User: The target is the ribonuclease P protein component from a Gammaproteobacteria bacterium.

Target sequence: MQQQAATSGFPRTSRLLQAKDYRAVFSNARHKASCRFFLVLAIPDESGAARLGLVVSRKNVPGAVQRNRLKRLIRENFRRRQTQLCGASLVVLARKGAHRHPNSALNGKLNKLLDDLLGKMRSTGAAECGTASRESP

Starting minibinder: QKEELLELGGRYVFIFRDLDGKIYVLTFSSSSDELDDTLAELMELYESGKITDEQFKEFVDAAFEAMELLLR

Predicted structure:
């Protein structure tokens, strides 16, 4: 078991990599949003980047193929909205039974969920995604 | 500690009580899948208001600490 973390197709800058990253989201969860298939906790991220952690459990989703399918679906939705999610670290839970629904339904619900979350964050004045403040070349 | 972590045959047993007094017994090994099981349960309890912010933080910390001990 060597060197697996460094070669992932999901970039490190977009991931919650360590226990401390997850604990930061859980300990300071300022924004919550949920729907039938997903639960999201989010905090402001001082780095300015958008980062994602996943919780797709065996109890909620017994099949490994289905767990990987849900992980890819969540990552893809995150990636497509990454500029809107800047300044936030998120943890997304796949809820029990989510795997029994088609991608179109899951995508629809996740989109609405992320919109709800963004609305809550904007009411606190959260910034739009920036690679850096004005110092960017 | 407020929760109880017991090592049994390469597994940890995580025991805690929600605000309604219901006792949860969660088990996991060094597999990230079993940590995910525990985190999912804690997130659901937190979302439904069955544990406090403080309990959620403490229980999550305990789960990650147990995982770190199992991986050593």
């Amino acid at each position: 078991m060597q060197q697996q973390a460094a070669t992932s197709g999901f970039p490190r800058t977009s991931r919650l990599l360590q226990a401390k990253d997850y604990r930061a989201v859980f300990s300071n969860a300022r924004h919550k949003a949920s729907c039938r298939f997903f639960l999201v906790l989010a905090i402001p991220d001082e780095s300015g980047a958008a980062r994602l952690g996943l919780v797709v459990s065996r109890k909620n989703v017994p099949g490994a193929v289905q767990r990987n399918r849900l992980k890819r679906l969540i990552r893809e939705n995150f990636r497509r909205r990454q500029t809107q999610l800047c300044g936030a670290s998120l943890v997304v839970l796949a809820r029990k039974g989510a795997h029994r629904h088609p991608n179109s339904a899951l995508n629809g619900k996740l989109n609405k969920l992320l919109d709800d979350l963004l609305g809550k964050m904007r009411s606190t004045g959260a910034a739009e995604c920036g690679t850096a403040s004005r110092e960017s070349p | 500690q407020k929760e109880e972590l017991l090592e049994l045959g390469g597994r940890y047993v995580f025991i805690f009580r929600d605000l309604d007094g219901k006792i949860y017994v969660l088990t996991f090994s060094s597999s990230s899948d079993e940590l995910d099981d525990t985190l999912a349960e804690l997130m659901e309890l937190y979302e439904s208001g069955k544990i406090t912010d403080e309990q959620f933080k403490e229980f999550v910390d305990a789960a990650f600490e147990a995982m770190e001990l199992l991986l050593r």

All structures and binding effects here are computed, not measured in a laboratory.

The first trial makes p.Asp36Leu/p.Val60Ile/p.Asp61Glu in the binder. What changes?

Model: Originally, Asp36 touches target Ser57, Val60 rests on target Phe26, and Asp61 forms a salt bridge with target Arg23. The trio is predicted to strengthen binding and becomes the running best. Ile60 and Glu61 keep those partners, while Leu36 also reaches target Val55. Added nonpolar contact may help, though no mutation is tested alone.

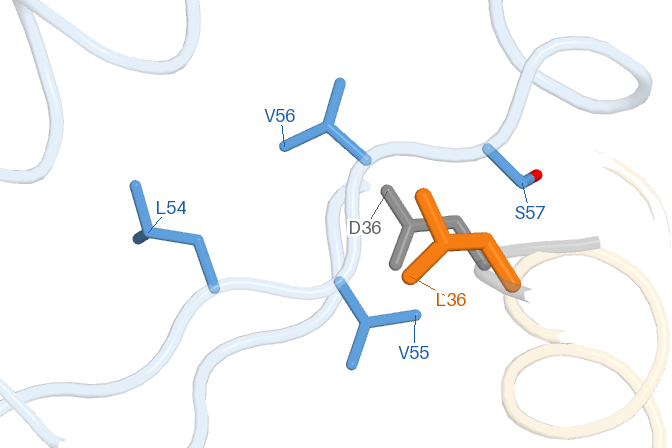
Binder p.Asp36Leu near target Val55 and Ser57, with the old side chain gray, the new one orange and target residues blue. In every panel, a dashed line is a polar contact in that particular model; a bond that most other predictions lack is treated as absent in the text.

User: What about p.Leu39Ala/p.Ala40His/p.Glu47Asp/p.Glu61Asp?

Model: Binder Leu39 touches target Phe26, and Ala40 grazes target Val55, Ser57, Asn60 and Leu93. Glu47 meets the target's Ser34 and Leu39, and Glu61 pairs with its Arg23. Predicted binding weakens sharply, and no reliable bound arrangement emerges. Histidine may be too bulky for position 40, but that is a guess.

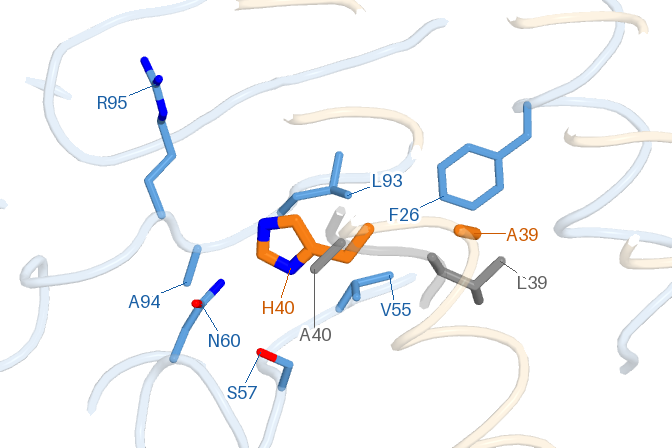
Binder p.Leu39Ala/p.Ala40His with target Phe26, Val55 and Leu93.

User: And p.Leu39Ala/p.Met43Leu/p.Glu47Val?

Model: Binder Leu39 lies against target Phe26, Met43 spans target Phe26, Leu41, Val55, Val91 and Leu93, and Glu47 hydrogen-bonds to target Ser34. This set is predicted to diminish binding. Ala39 loses contact, Leu43 retains only target Leu41 and Leu93, and Val47 trades the hydrogen bond for contact with target Lys32. Thinning several contacts at once may be the cost.

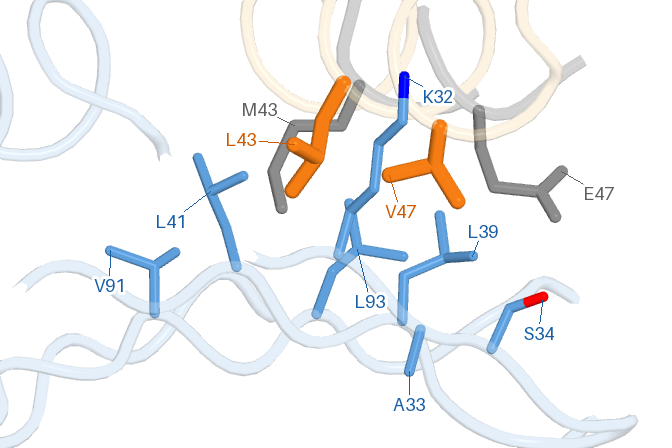
Binder p.Met43Leu/p.Glu47Val with target Lys32, Ser34, Leu41 and Leu93.

User: How does p.Glu61Tyr/p.Glu65Lys fare?

Model: On the binder's second helix, Glu61 pairs with target Arg23, which Glu65 only brushes. Predicted binding is essentially unchanged, so the running best stays. Neither replacement holds a steady contact, suggesting that this salt bridge is dispensable.

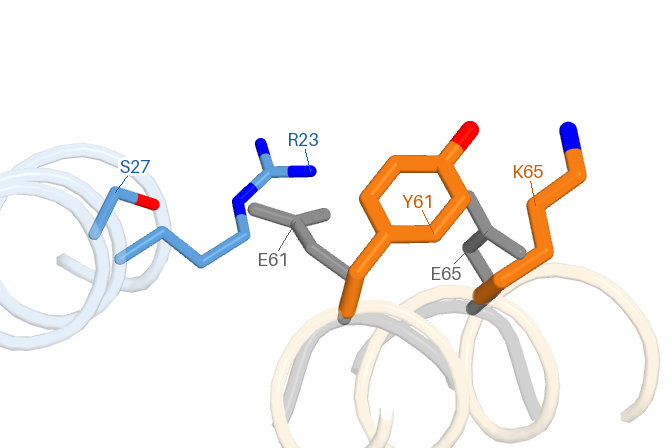
Binder p.Glu61Tyr/p.Glu65Lys near target Arg23 and Ser27.

User: What does p.Ala40Gly/p.Phe56Tyr do?

Model: Binder Ala40 sits lightly by target Val55 and Leu93, while Phe56 contacts target Phe26 and Leu41. The pair is predicted to weaken binding greatly. Gly40 makes little contact, and Tyr56 hydrogen-bonds to the target's Phe26 backbone but leaves its Leu41. Binder Asp33 and Asp37 lose polar links to target Arg58, so the problem may be how this particular design settles.

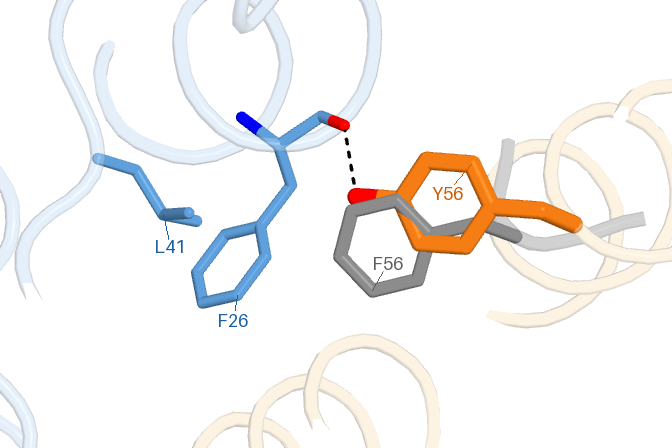
Binder p.Phe56Tyr beside target Phe26 and Leu41.

User: Next is p.Ser32Met/p.Met43Leu/p.Met67Trp/p.Glu68Ala.

Model: Binder Ser32 and Met67 have no steady partners, Met43 lies on the hydrophobic patch around target Leu41, and Glu68 pairs with target Arg23. These mutations are predicted to boost binding, giving a new running best. Met32 reaches target Gln18, Ala19 and Tyr22, Trp67 covers target Ala19, and Leu43 contacts target Phe26, Leu39, Leu41 and Leu93. The wider nonpolar footprint plausibly outweighs the salt bridge lost at position 68.

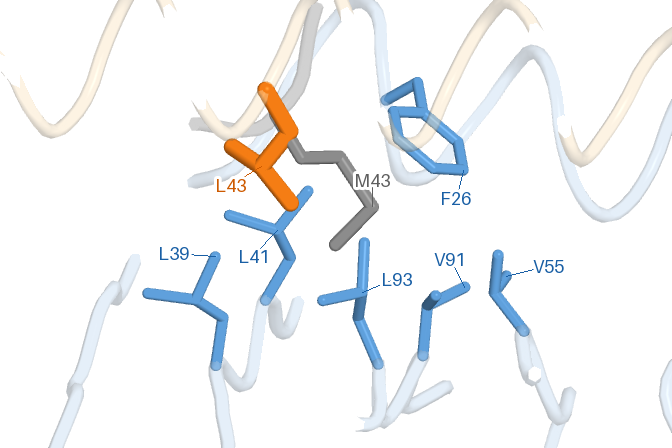
Binder p.Met43Leu among target Phe26, Leu39, Leu41 and Leu93.

User: What happens with p.Ala40Val/p.Phe56Val?

Model: Binder Ala40 now touches target Leu93, and Phe56 skims target Phe26. The mutations are predicted to diminish binding severely. Val40 adds contact with target Val55, while Val56 touches nothing steadily. A branched residue may crowd position 40, and losing the ring at 56 may loosen the binder.

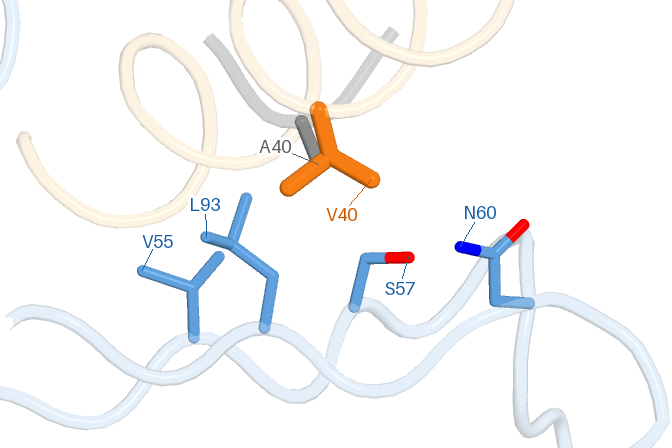
Binder p.Ala40Val near target Val55 and Leu93.

User: And p.Glu47Val/p.Phe56Tyr?

Model: Binder Glu47 hydrogen-bonds to target Ser34 and touches target Leu39, while Phe56 has only glancing contact with target Phe26. Together they are predicted to strengthen binding, and both carry forward. Val47 stays on the target's Leu39, a suitably nonpolar partner, and the Tyr56 hydroxyl bonds to the target's Phe26 backbone. Both mutations appear in earlier losing trials, so their value seems to depend on context.

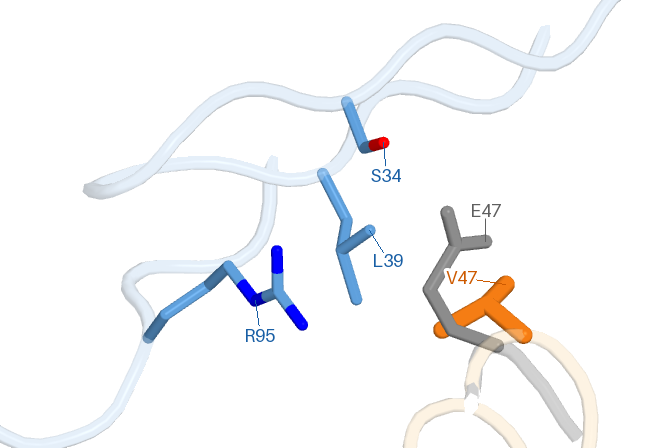
Binder p.Glu47Val with target Ser34, Leu39 and Arg95.

User: What comes of p.Tyr46Phe/p.Ile60Leu/p.Glu61Val?

Model: Binder Tyr46 leans on target Lys32, Ile60 on target Phe26, and Glu61 bonds with target Arg23 and Ser27. Binding is predicted to stay about level, and the running best stands. Phe46 and Val61 make only faint contact, while Leu60 touches target Phe26 and Ser27. Again, the acid at 61 looks optional.

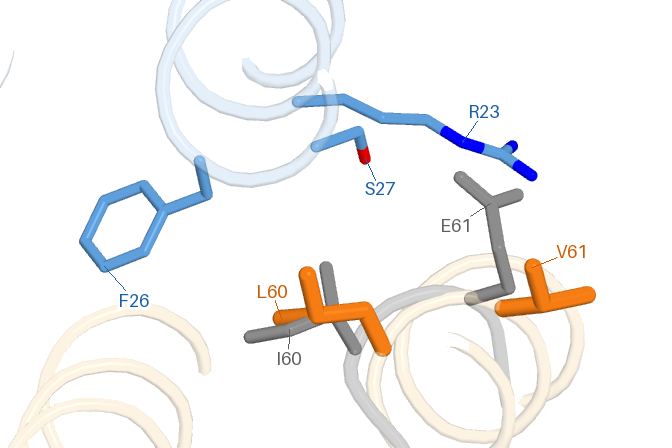
Binder p.Ile60Leu/p.Glu61Val with target Arg23, Phe26 and Ser27.

User: How about p.Tyr46Arg/p.Phe64Glu?

Model: Binder Tyr46 touches target Lys32, and Phe64 lies across target Ala19, Tyr22 and Arg23. The pair is predicted to weaken binding drastically. Arg46 finds no partner. Glu64 bonds with target Arg23 and Ser27, but binder Glu61 and Glu65 lose their salt bridges. The design probably sacrifices aromatic packing merely to rearrange its charge pairs.

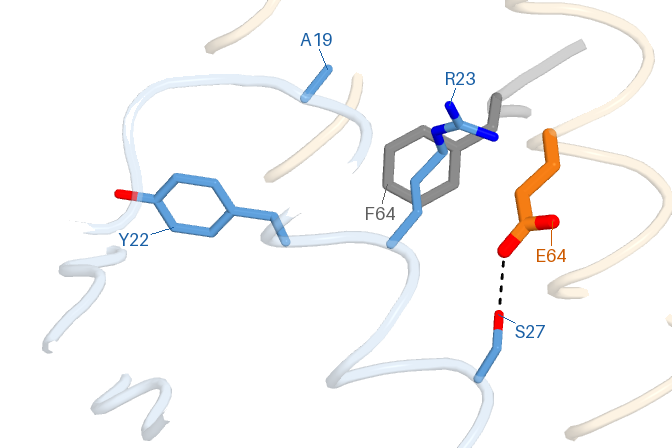
Binder p.Phe64Glu with target Ala19, Tyr22, Arg23 and Ser27.

User: What about p.Leu42Ile/p.Ile60Val?

Model: Binder Leu42 has no steady target contact, and Ile60 rests on target Phe26. Predicted binding hardly moves, and neither mutation is kept. Ile42 stays out of the interface and Val60 still reaches the same ring, so position 60 seems tolerant of different aliphatic side chains.

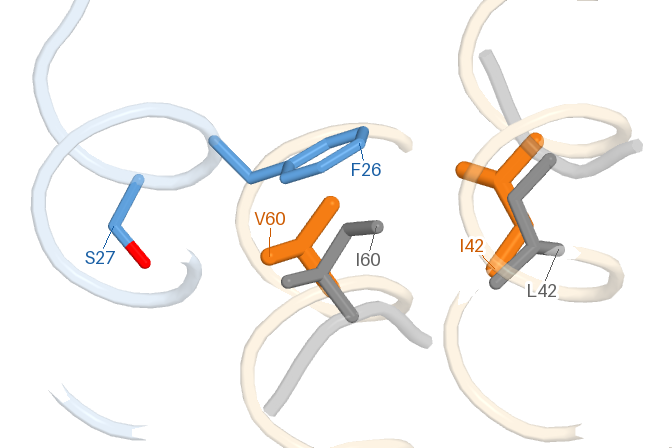
Binder p.Leu42Ile/p.Ile60Val with target Phe26 and Ser27.

User: And p.Leu43Ile/p.Glu65Asp?

Model: Binder Leu43 contacts target Phe26, Leu39 and Leu41, while Glu65 pairs with target Arg23. No appreciable change in binding is predicted, leaving the running best in place. Both replacements keep the same partners, presumably because they preserve the chemistry.

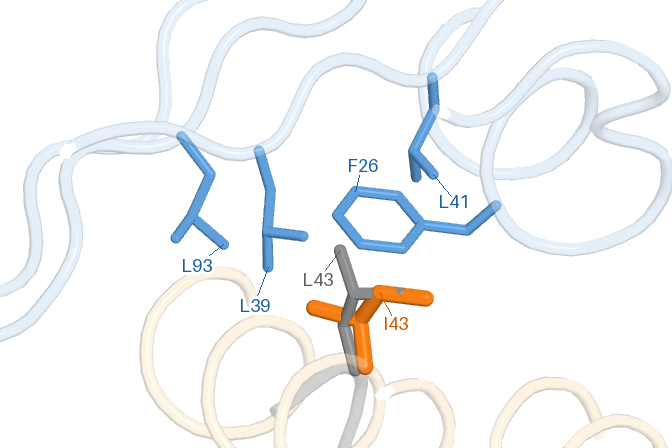
Binder p.Leu43Ile among target Phe26, Leu39 and Leu41.

User: What does p.Ala40Pro/p.Glu44Leu do?

Model: Binder Ala40 touches target Leu93, and Glu44 forms a salt bridge with target Arg95. This combination is predicted to diminish binding heavily. Pro40 adds target Val55, Leu44 exchanges the salt bridge for contact with target Leu39, and binder Leu43 slips off target Phe26. Proline lacks the backbone hydrogen a helix needs, so distortion may compound the lost charge pair.

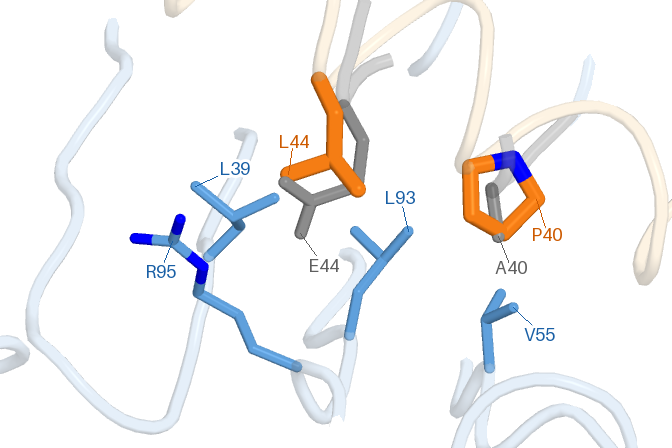
Binder p.Ala40Pro/p.Glu44Leu with target Leu39, Val55, Leu93 and Arg95.

User: How does p.Asp37Glu/p.Phe64Ala fare?

Model: Binder Asp37 touches target Ser57, and Phe64 covers target Ala19, Tyr22 and Arg23. The pair is predicted to weaken binding substantially. Glu37 gains a hydrogen bond to the target's Arg58 backbone, but Ala64 reaches only its Arg23. The missing ring is the likelier cause.

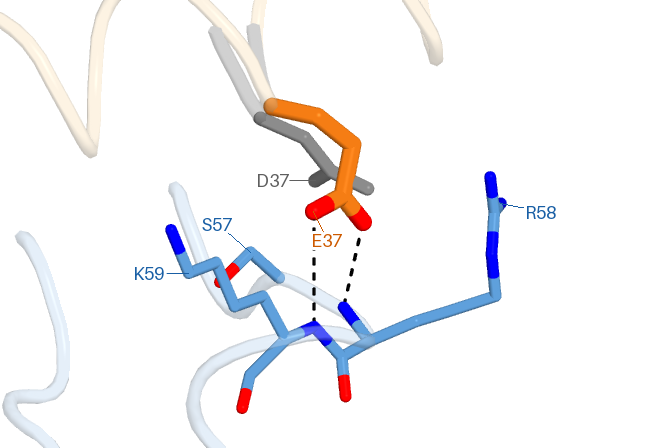
Binder p.Asp37Glu beside target Ser57, Arg58 and Lys59.

User: Next is p.Leu36Trp/p.Leu39Trp.

Model: Binder Leu36 meets target Tyr22 and Val55, and binder Leu39 meets target Phe26. Predicted binding diminishes steeply. The tryptophans keep those partners and binder Asp37 gains hydrogen bonds, but Met32 loses target Ala19 and Tyr22. The bulky rings may shift the first helix.

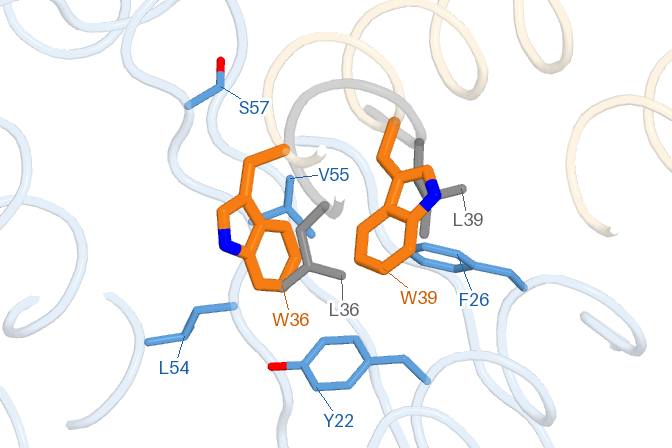
Binder p.Leu36Trp/p.Leu39Trp with target Tyr22, Phe26 and Val55.

User: What happens with p.Met32Ile/p.Leu43Pro/p.Tyr56Trp/p.Phe64Gln?

Model: Binder Met32 and Phe64 share target Ala19 and Tyr22, Leu43 sits on the hydrophobic patch, and Tyr56 bonds to the target's Phe26 backbone. The set is predicted to weaken binding profoundly. No dependable complex emerges, so contacts cannot explain it, though a helical proline and the loss of Phe64 are reasonable suspects.

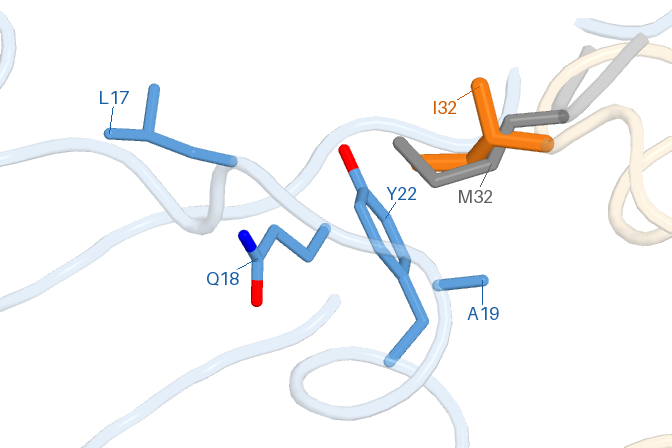
Binder p.Met32Ile near target Gln18, Ala19 and Tyr22.

User: And p.Leu39Ala/p.Ala40Gly?

Model: Binder Leu39 contacts target Phe26, and Ala40 contacts target Leu93. The pair is predicted to boost binding and becomes the running best. Ala39 still touches the target's Phe26, while Gly40 just grazes that ring and its Leu93. Smaller residues may let the helix settle better, but the contacts do not establish this, and each mutation features in earlier losses.

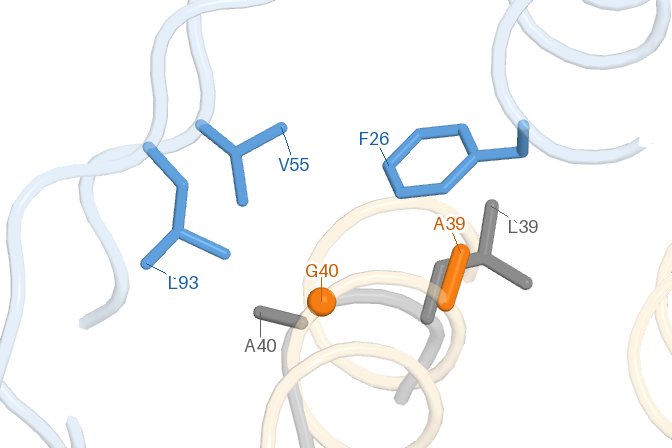
Binder p.Leu39Ala/p.Ala40Gly with target Phe26, Val55 and Leu93.

User: What about p.Asp37Val/p.Phe64Tyr?

Model: Binder Asp37 touches target Ser57, and Phe64 spans target Ala19, Tyr22 and Arg23. These mutations are predicted to diminish binding and are dropped. Val37 keeps its partner, while Tyr64 hydrogen-bonds to the target's backbone at Ala19 and Arg23 but leaves its Tyr22. Lost ring packing, or removing an acid near the target's basic loop, could be responsible.

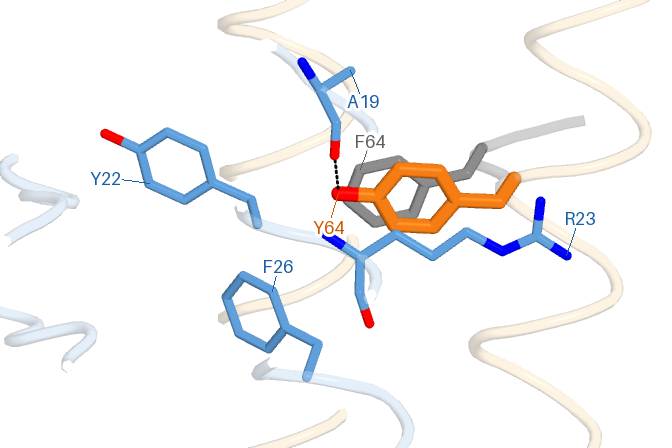
Binder p.Phe64Tyr with target Ala19, Tyr22, Arg23 and Phe26.

User: Which design is best overall?

Model: The one completed by p.Leu39Ala/p.Ala40Gly, which is predicted to bind far more strongly than the starting design.

Its sequence is: QKEELLELGGRYVFIFRDLDGKIYVLTFSSSMDELLDTAGELLELYVSGKITDEQYKEFIEAAFEAWALLLR

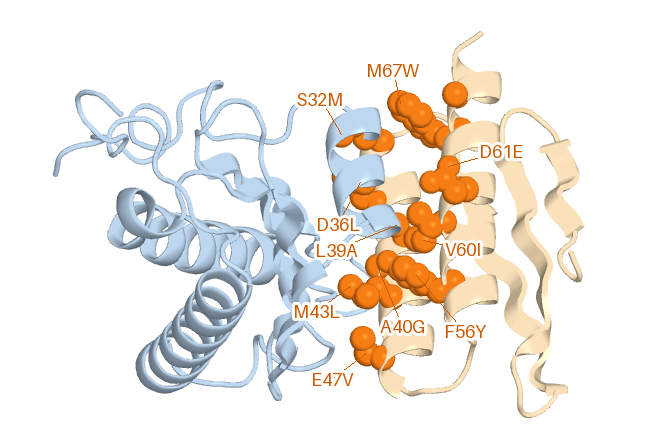
The final complex, with the target pale blue, the binder pale orange and side chains that differ from the start as orange spheres.

User: What does this target want from a binder?

Model: The predictions favor broad nonpolar coverage, although every trial combines mutations, so individual roles are inferred. Binder Met32, Leu36, Phe64 and Trp67 cover the target helix around Ala19 and Tyr22, and every trial replacing Phe64 is predicted to weaken binding. Target Phe26 suits an aliphatic residue at binder position 60 and, in the later designs, a hydrogen-bonding Tyr56. Leucine or isoleucine at 43, together with Val47, covers the target's strand leucines.

Around the edges, the favored design keeps binder Asp37 by target Ser57, Glu41 paired with target Lys59, Glu44 paired with target Arg95, and an aromatic residue at 46 by target Lys32. The acids at 61 and 65, facing target Arg23, appear more negotiable.

The predictions favor small residues at binder positions 39 and 40, with alanine and glycine succeeding as a pair. They argue against anything larger than alanine at 40, tryptophans at both 36 and 39, proline in the first helix, and giving up aromatic packing for extra polar bonds.